Student: The target is subunit R of a type III restriction endonuclease, possibly just one domain of it.

Its sequence is: MVVDSKWEYLEAKTINDSKFVKSFVKNDHLNFVIYYNYQGVVRRFFPDFICKLTNGEYLVIETKGQDNEQNRTKRAYLDEWCRAVNEHGGFGKWKWAVSFDPNDLQKIIQDKYNEE

The starting minibinder, 63 residues long, is: MKEKYKGFYSKKGKRILKRAKKKGKKDLKEYIKRIGKKISPKYKRILYIAYFLVNNFKYIYEQ

Structure prediction before any mutation:
């Protein structure tokens, strides 16, 4: 696993150690990209982690999620992506979450696991 | 015990990922043909990524 900072290492370790996560990948070379419009420009957004949970669901995790207008726009498009995949069907159930702090990430994963 | 994380950080790993992407595109094209629906380019890209991730998680996890 390639990590660029202690922060990312802590995030990856938290995901790895969660009993709700069956497997996960960092989106380094997967080209999982979401295109979004912001201030009239089409931009690219690469979510940080993709997890397969033990209940068979998929959880996309964005980390370092500062609360600004651009990041709120990215989250809206990520939500649209998940909804589109879920509405199509046949690819499992996809959820997303934002982590602002590695210390909260374990609970975020648990909450999403239990979410209807 | 540490089998949860998989990353493609080696030349071999990058090769596996490239092959999986190519196969995923081919398999998605066949899937779309079978269902007979016209799918917009935006939606096709969404489905390609979902198809790739779902069907290749086994290889990512185990390789």
């Amino acid at each position: 696993m390639v990590v660029d900072s202690k922060w990312e290492y802590l995030e990856a370790k938290t995901i790895n150690d969660s009993k709700f996560v069956k497997s996960f990948v960092k989106n380094d070379h997967l080209n999982f990209v979401i295109y979004y419009n912001y201030q009239g420009v089409v931009r690219r957004f690469f979510p940080d982690f993709i997890c397969k949970l033990t209940n068979g669901e998929y959880l996309v995790i964005e980390t370092k999620g500062q609360d600004n207008e651009q990041n709120r726009t990215k989250r809206a498009y990520l939500d649209e992506w998940c909804r589109a995949v879920n509405e199509h069907g046949g690819f499992g159930k996809w959820k997303w979450a934002v982590s602002f702090d590695p210390n909260d990430l374990q609970k975020i994963i648990q909450d999403k696991y239990n979410e209807e | 015990m540490k089998e949860k994380y998989k990353g493609f950080y080696s030349k071999k790993g990058k090769r596996i990922l490239k092959r999986a992407k190519k196969k995923g595109k081919k398999d998605l094209k066949e899937y779309i043909k079978r269902i007979g629906k016209k799918i917009s380019p935006k939606y096709k890209r969404i489905l390609y990524i979902a198809y790739f991730l779902v069907n290749n998680f086994k290889y990512i996890y185990e390789q």

What does the site look like?

Tutor: It spans strands, helices and loops of the target. All the structures here are computed, and changes in binding reflect how a prediction rates each variant's interface, with nothing measured. The starting binder cannot be placed on the target with confidence.

Student: What happens with threonine in place of Lys4, in a binder loop?

Tutor: The mutation is predicted to be neutral. Neither version docks reliably, so there are no contacts to compare. The start remains the incumbent, the best design so far, on which each new design is built and against which it is judged.

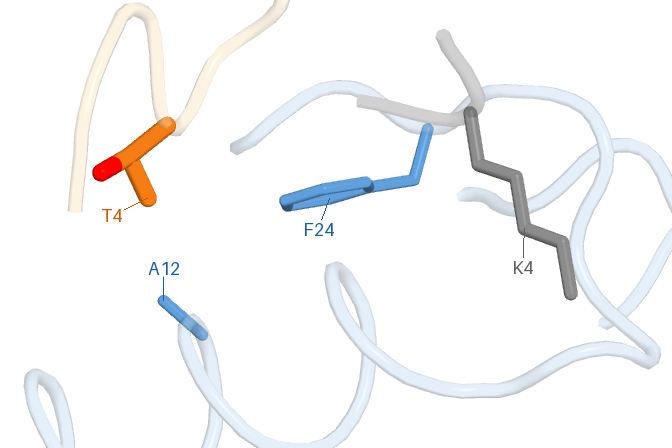
Threonine (orange) in place of Lys4 (gray) near target Ala12 and Phe24 (blue), with the old binder overlaid on the new pose. In every panel, a dashed line is a polar contact in that particular model; the description keeps to bonds found in a majority of the models.

Student: And glutamate in place of Ala50, in the binder's second helix?

Tutor: That scores below the incumbent and is dropped. Placement is still uncertain, so contacts cannot say why.

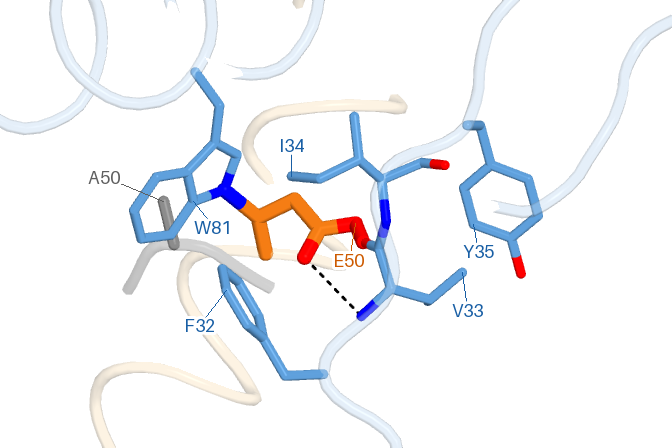
Glutamate in place of Ala50, overlaid near target Phe32 and Trp81.

Student: What about methionine in place of Ile49, next door?

Tutor: The modelled interface improves, and this becomes the incumbent. The binder now has a defined position, with Met49 against target Phe32 and Trp81. A flexible, unbranched side chain may fit these rings more easily than isoleucine does.

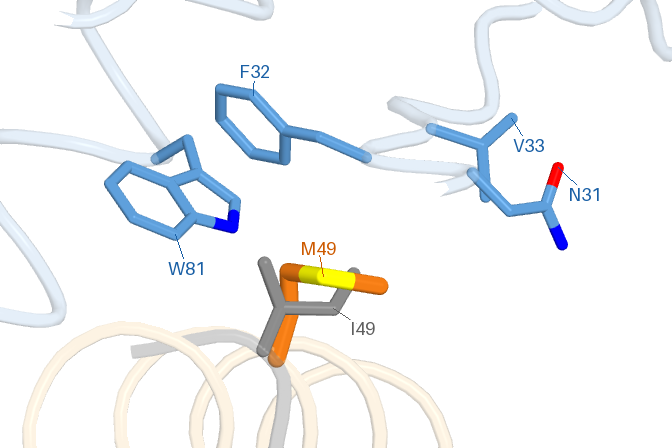
Methionine in place of Ile49, near target Phe32 and Trp81.

Student: Suppose the first helix has leucine in place of Lys14, lysine in place of Leu17 and leucine in place of Ile35?

Tutor: Together they are neutral in silico and are not kept. The binder shifts: Leu14 meets target Ser23 and pairs backbones with Phe24, while position 17 leaves target His29 and Leu30, and Leu35 grazes target His88. Gains and losses may cancel.

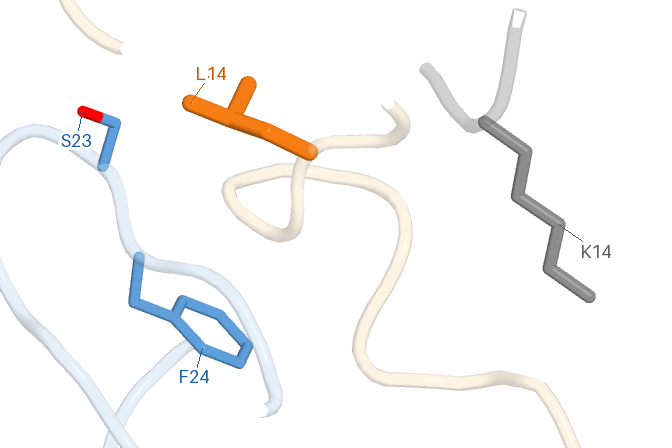
Leucine in place of Lys14, overlaid near target Ser23 and Phe24.

Student: How does lysine in place of Leu53, in the second helix, fare?

Tutor: The predicted effect is strongly negative. Leu53 nestles against target Phe32, Trp81 and Trp94, and with lysine the binder loses its defined position. Burying a charge among those rings is probably costly, and leucine stays.

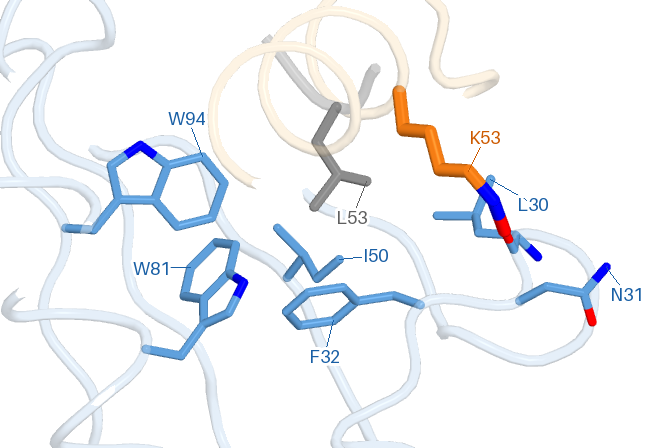
Lysine in place of Leu53, near target Phe32, Trp81 and Trp94.

Student: And histidine in place of Tyr61, near that helix's end?

Tutor: It scores level with the incumbent, which stays. The ring trades target Val25 for Lys22, and binder Glu62 loses its salt bridge to target Lys52, apparently at little net cost.

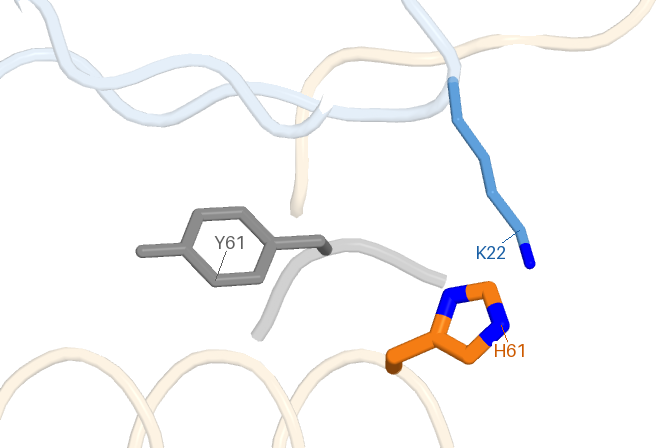
Histidine in place of Tyr61, overlaid near target Lys22.

Student: What does valine in place of Ala50 do?

Tutor: It is predicted to be neutral, so alanine remains. Valine keeps alanine's contacts with target Trp81, Val85 and Phe91 and adds Trp94. There seems to be spare room, but no reward for filling it.

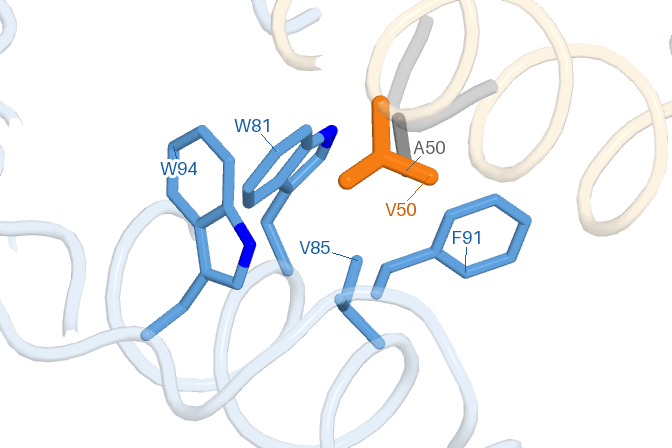
Valine in place of Ala50, near target Trp81, Val85, Phe91 and Trp94.

Student: What about lysine in place of Tyr43, early in the second helix?

Tutor: The modelled interface holds steady, and the incumbent stands. Tyrosine rests on target Ala84 and His88 and hydrogen-bonds to the latter, whereas lysine only brushes His88. Those contacts appear dispensable.

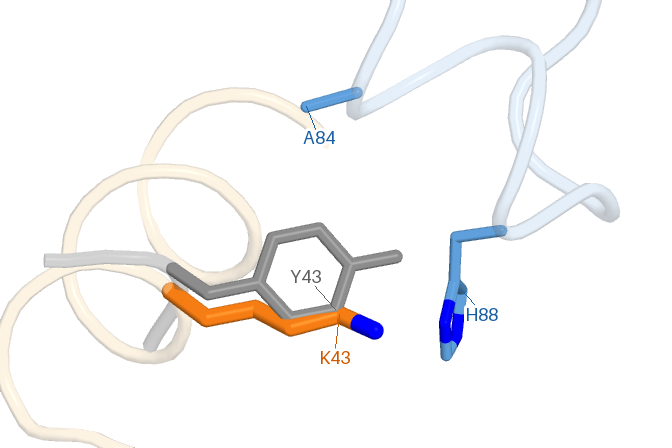
Lysine in place of Tyr43, near target Ala84 and His88.

Student: And valine in place of Leu53?

Tutor: That performs about equally in silico and is not adopted. Valine retains target Phe32 and Trp94, exchanging Trp81 for Ile50. Set beside lysine, this suggests that being nonpolar matters more here than exact size.

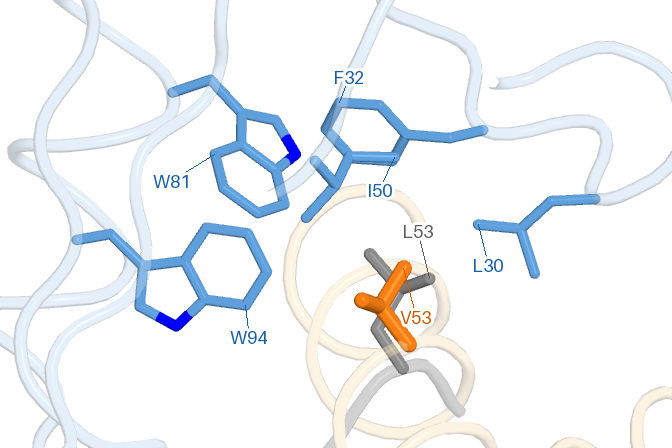
Valine in place of Leu53, near target Phe32, Ile50, Trp81 and Trp94.

Student: What if a design combines glutamine in place of Lys2, histidine in place of Lys4 and methionine in place of Val54?

Tutor: It underperforms in silico and is discarded, with no reliable placement. In the incumbent, Lys2 hardly reaches the target, but Lys4 hydrogen-bonds to the backbone of target Asn16, Ser18 and Val21, and Val54, in the second helix, lies against target Tyr58 and Phe91. Losing Lys4's long hydrogen-bond donor may hurt once the binder is docked, though no mutation is isolated here.

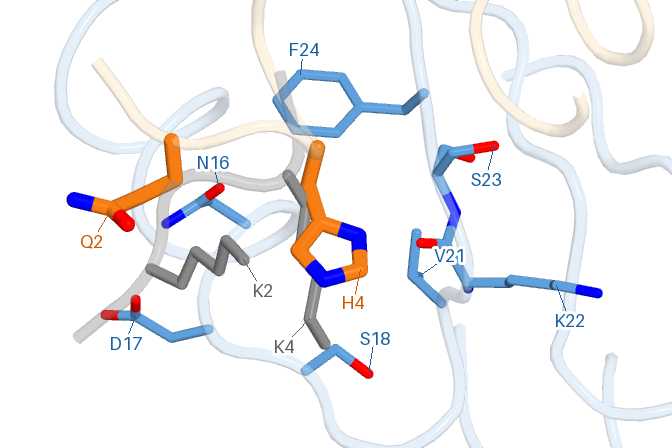
Histidine in place of Lys4 and glutamine in place of Lys2, near target Asn16, Ser18 and Val21.

Student: How about tryptophan in place of Tyr5, in the loop?

Tutor: The predicted effect is negligible, so tyrosine stays. The larger ring still meets target Phe24 and reaches Met1, but gives up Val25 and Lys26.

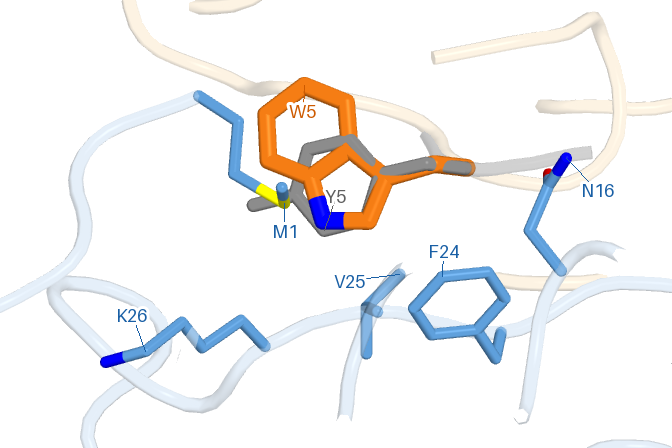
Tryptophan in place of Tyr5, near target Met1, Phe24, Val25 and Lys26.

Student: And phenylalanine in place of Tyr31, in the first helix?

Tutor: It is predicted to be neutral and is not kept. Removing the hydroxyl ends a hydrogen bond to target His88, but ring packing against His88 and Phe91 may compensate.

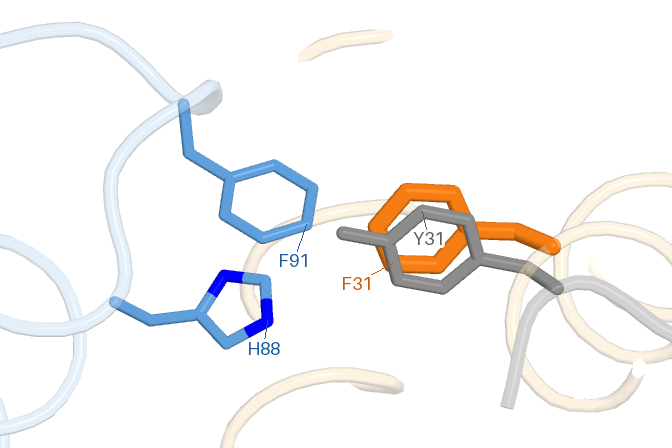
Phenylalanine in place of Tyr31, near target His88 and Phe91.

Student: What comes of leucine in place of Asn56, in the second helix?

Tutor: It scores far above the incumbent and replaces it. Asparagine has no lasting target contact, whereas leucine settles against target Leu30. Covering that greasy side chain plausibly explains the gain, which comes even though binder Glu62 loses its salt bridge to target Lys52.

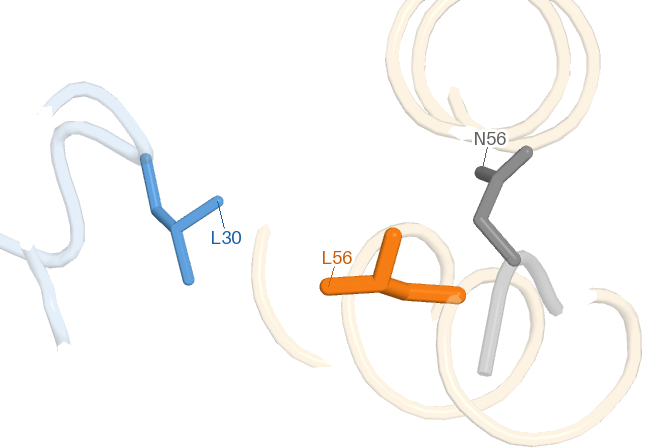
Leucine in place of Asn56, near target Leu30.

Student: And histidine in place of Glu3, in the loop?

Tutor: The modelled interface is essentially unchanged, and glutamate stays. Either residue only skims target Asn16.

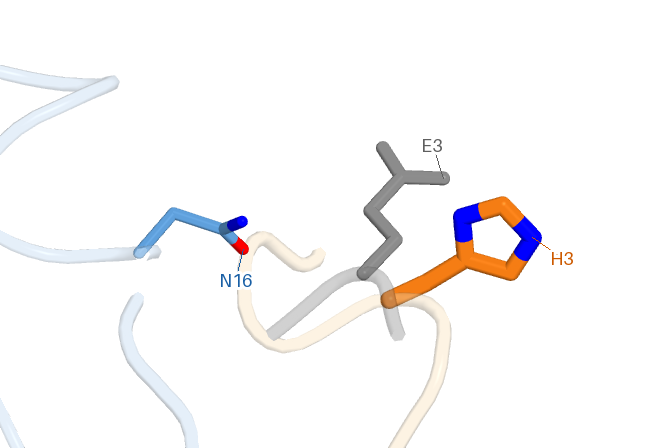
Histidine in place of Glu3, near target Asn16.

Student: Suppose the second helix takes isoleucine in place of Tyr43, tryptophan in place of Ile46 and serine in place of Val54?

Tutor: The combination is predicted to be deleterious and is dropped. Trp46 keeps isoleucine's contacts with target Trp81 and Ala84 and adds Glu80. However, Ile43 makes no stable contact, and Ser54 loses target Tyr58 and most of its contact with Phe91. Lost packing or added bulk could be responsible.

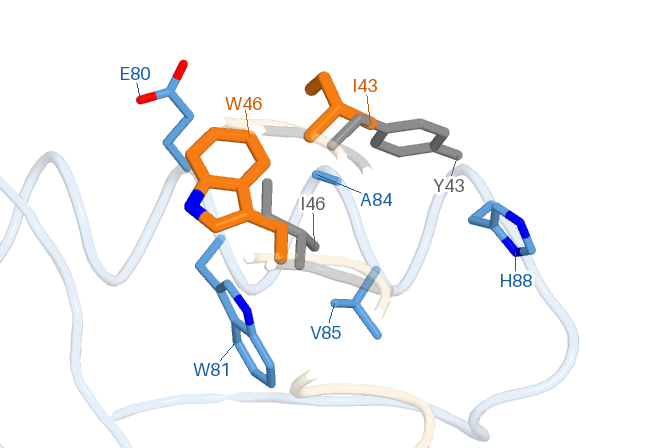
Tryptophan in place of Ile46 and isoleucine in place of Tyr43, near target Glu80, Trp81, Ala84 and His88.

Student: What about phenylalanine in place of Lys6, glutamine in place of Met49 and aspartate in place of Tyr61?

Tutor: This design outperforms the incumbent in silico, and all three mutations carry forward. Gln49 preserves the packing against target Phe32 and Trp81, adding hydrogen bonds to Trp81 and the Val33 backbone. Where Tyr61 leans on target Lys22, Asp61 forms salt bridges with both Lys22 and Lys52. Phe6, in the loop, keeps the backbone pairing with target Phe24. The new polar bonds may explain the gain, but the credit cannot be divided.

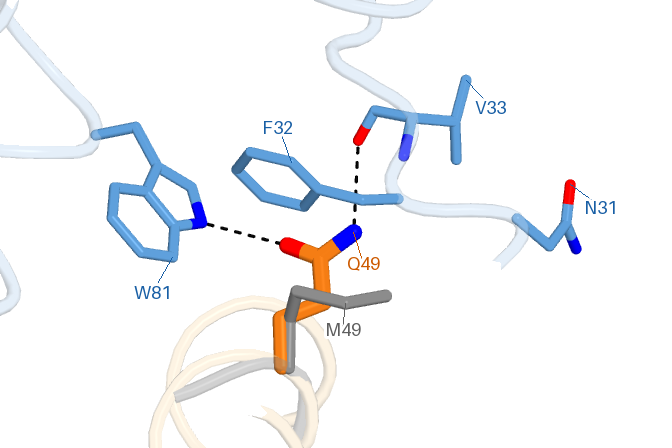
Glutamine in place of Met49, near target Phe32, Val33 and Trp81.

Student: And aspartate in place of Glu3?

Tutor: It scores alongside the incumbent and is not adopted. The shorter acid likewise only grazes target Asn16.

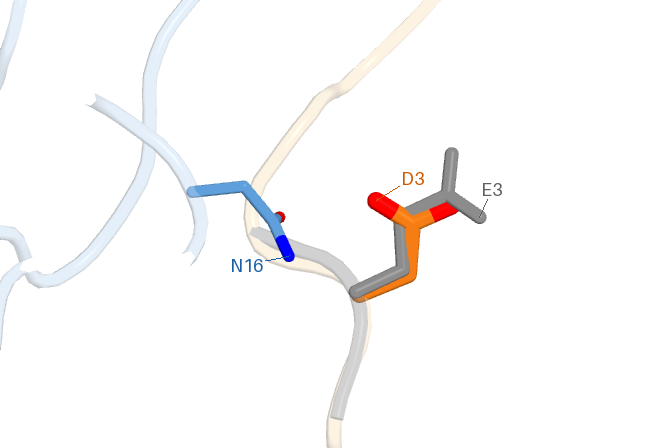
Aspartate in place of Glu3, near target Asn16.

Student: How does glutamate in place of Val54 fare?

Tutor: The predicted effect is neutral, so valine stays. Glutamate loses target Tyr58 but still lies against Phe91, perhaps using its carbon stem while the charge faces water.

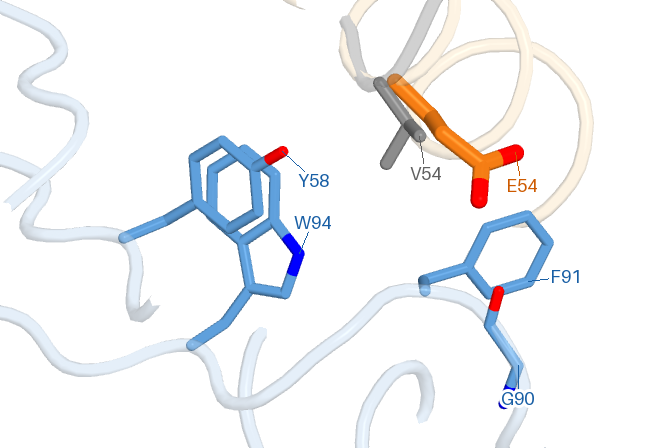
Glutamate in place of Val54, near target Tyr58 and Phe91.

Student: Which design is best overall?

Tutor: The one carrying Phe6, Gln49, Leu56 and Asp61. It scores far above the start, with a confidently predicted interface.

Its sequence is: MKEKYFGFYSKKGKRILKRAKKKGKKDLKEYIKRIGKKISPKYKRILYQAYFLVNLFKYIDEQ

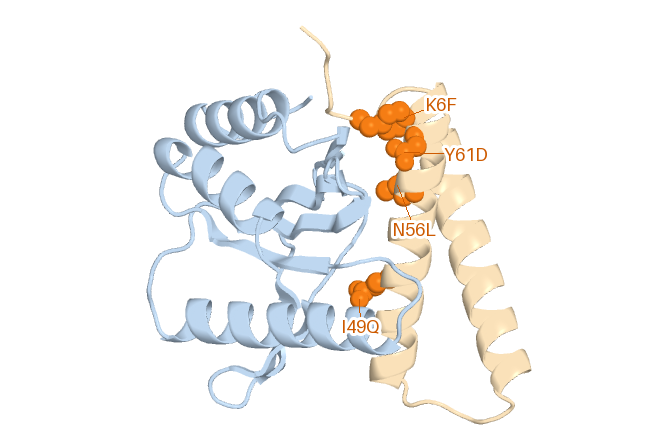
The final complex, with the target pale blue, the binder pale orange and side chains that differ from the start as orange spheres.

Student: So what does this target want from a binder?

Tutor: The predictions favor a helix with a largely nonpolar face. Binder position 53 suits leucine or valine against target Phe32 and Trp94, and position 56 suits leucine against target Leu30. At 49, methionine or glutamine fits beside target Trp81, while 50 takes alanine or valine. Binder Ile46, Leu47, Phe52 and Phe57 extend that face, though none is tested alone.

Around it, the favored design sets an acid at 61 by target Lys22 and Lys52, and pairs the backbone of binder Lys4 and Phe6 with target Phe24. Binder positions 3, 5, 31, 43 and 54 tolerate the single mutations tried. The predictions argue against lysine at 53 above all, against glutamate at 50, and against the combinations that change Val54 together with Lys2 and Lys4 or with Tyr43 and Ile46.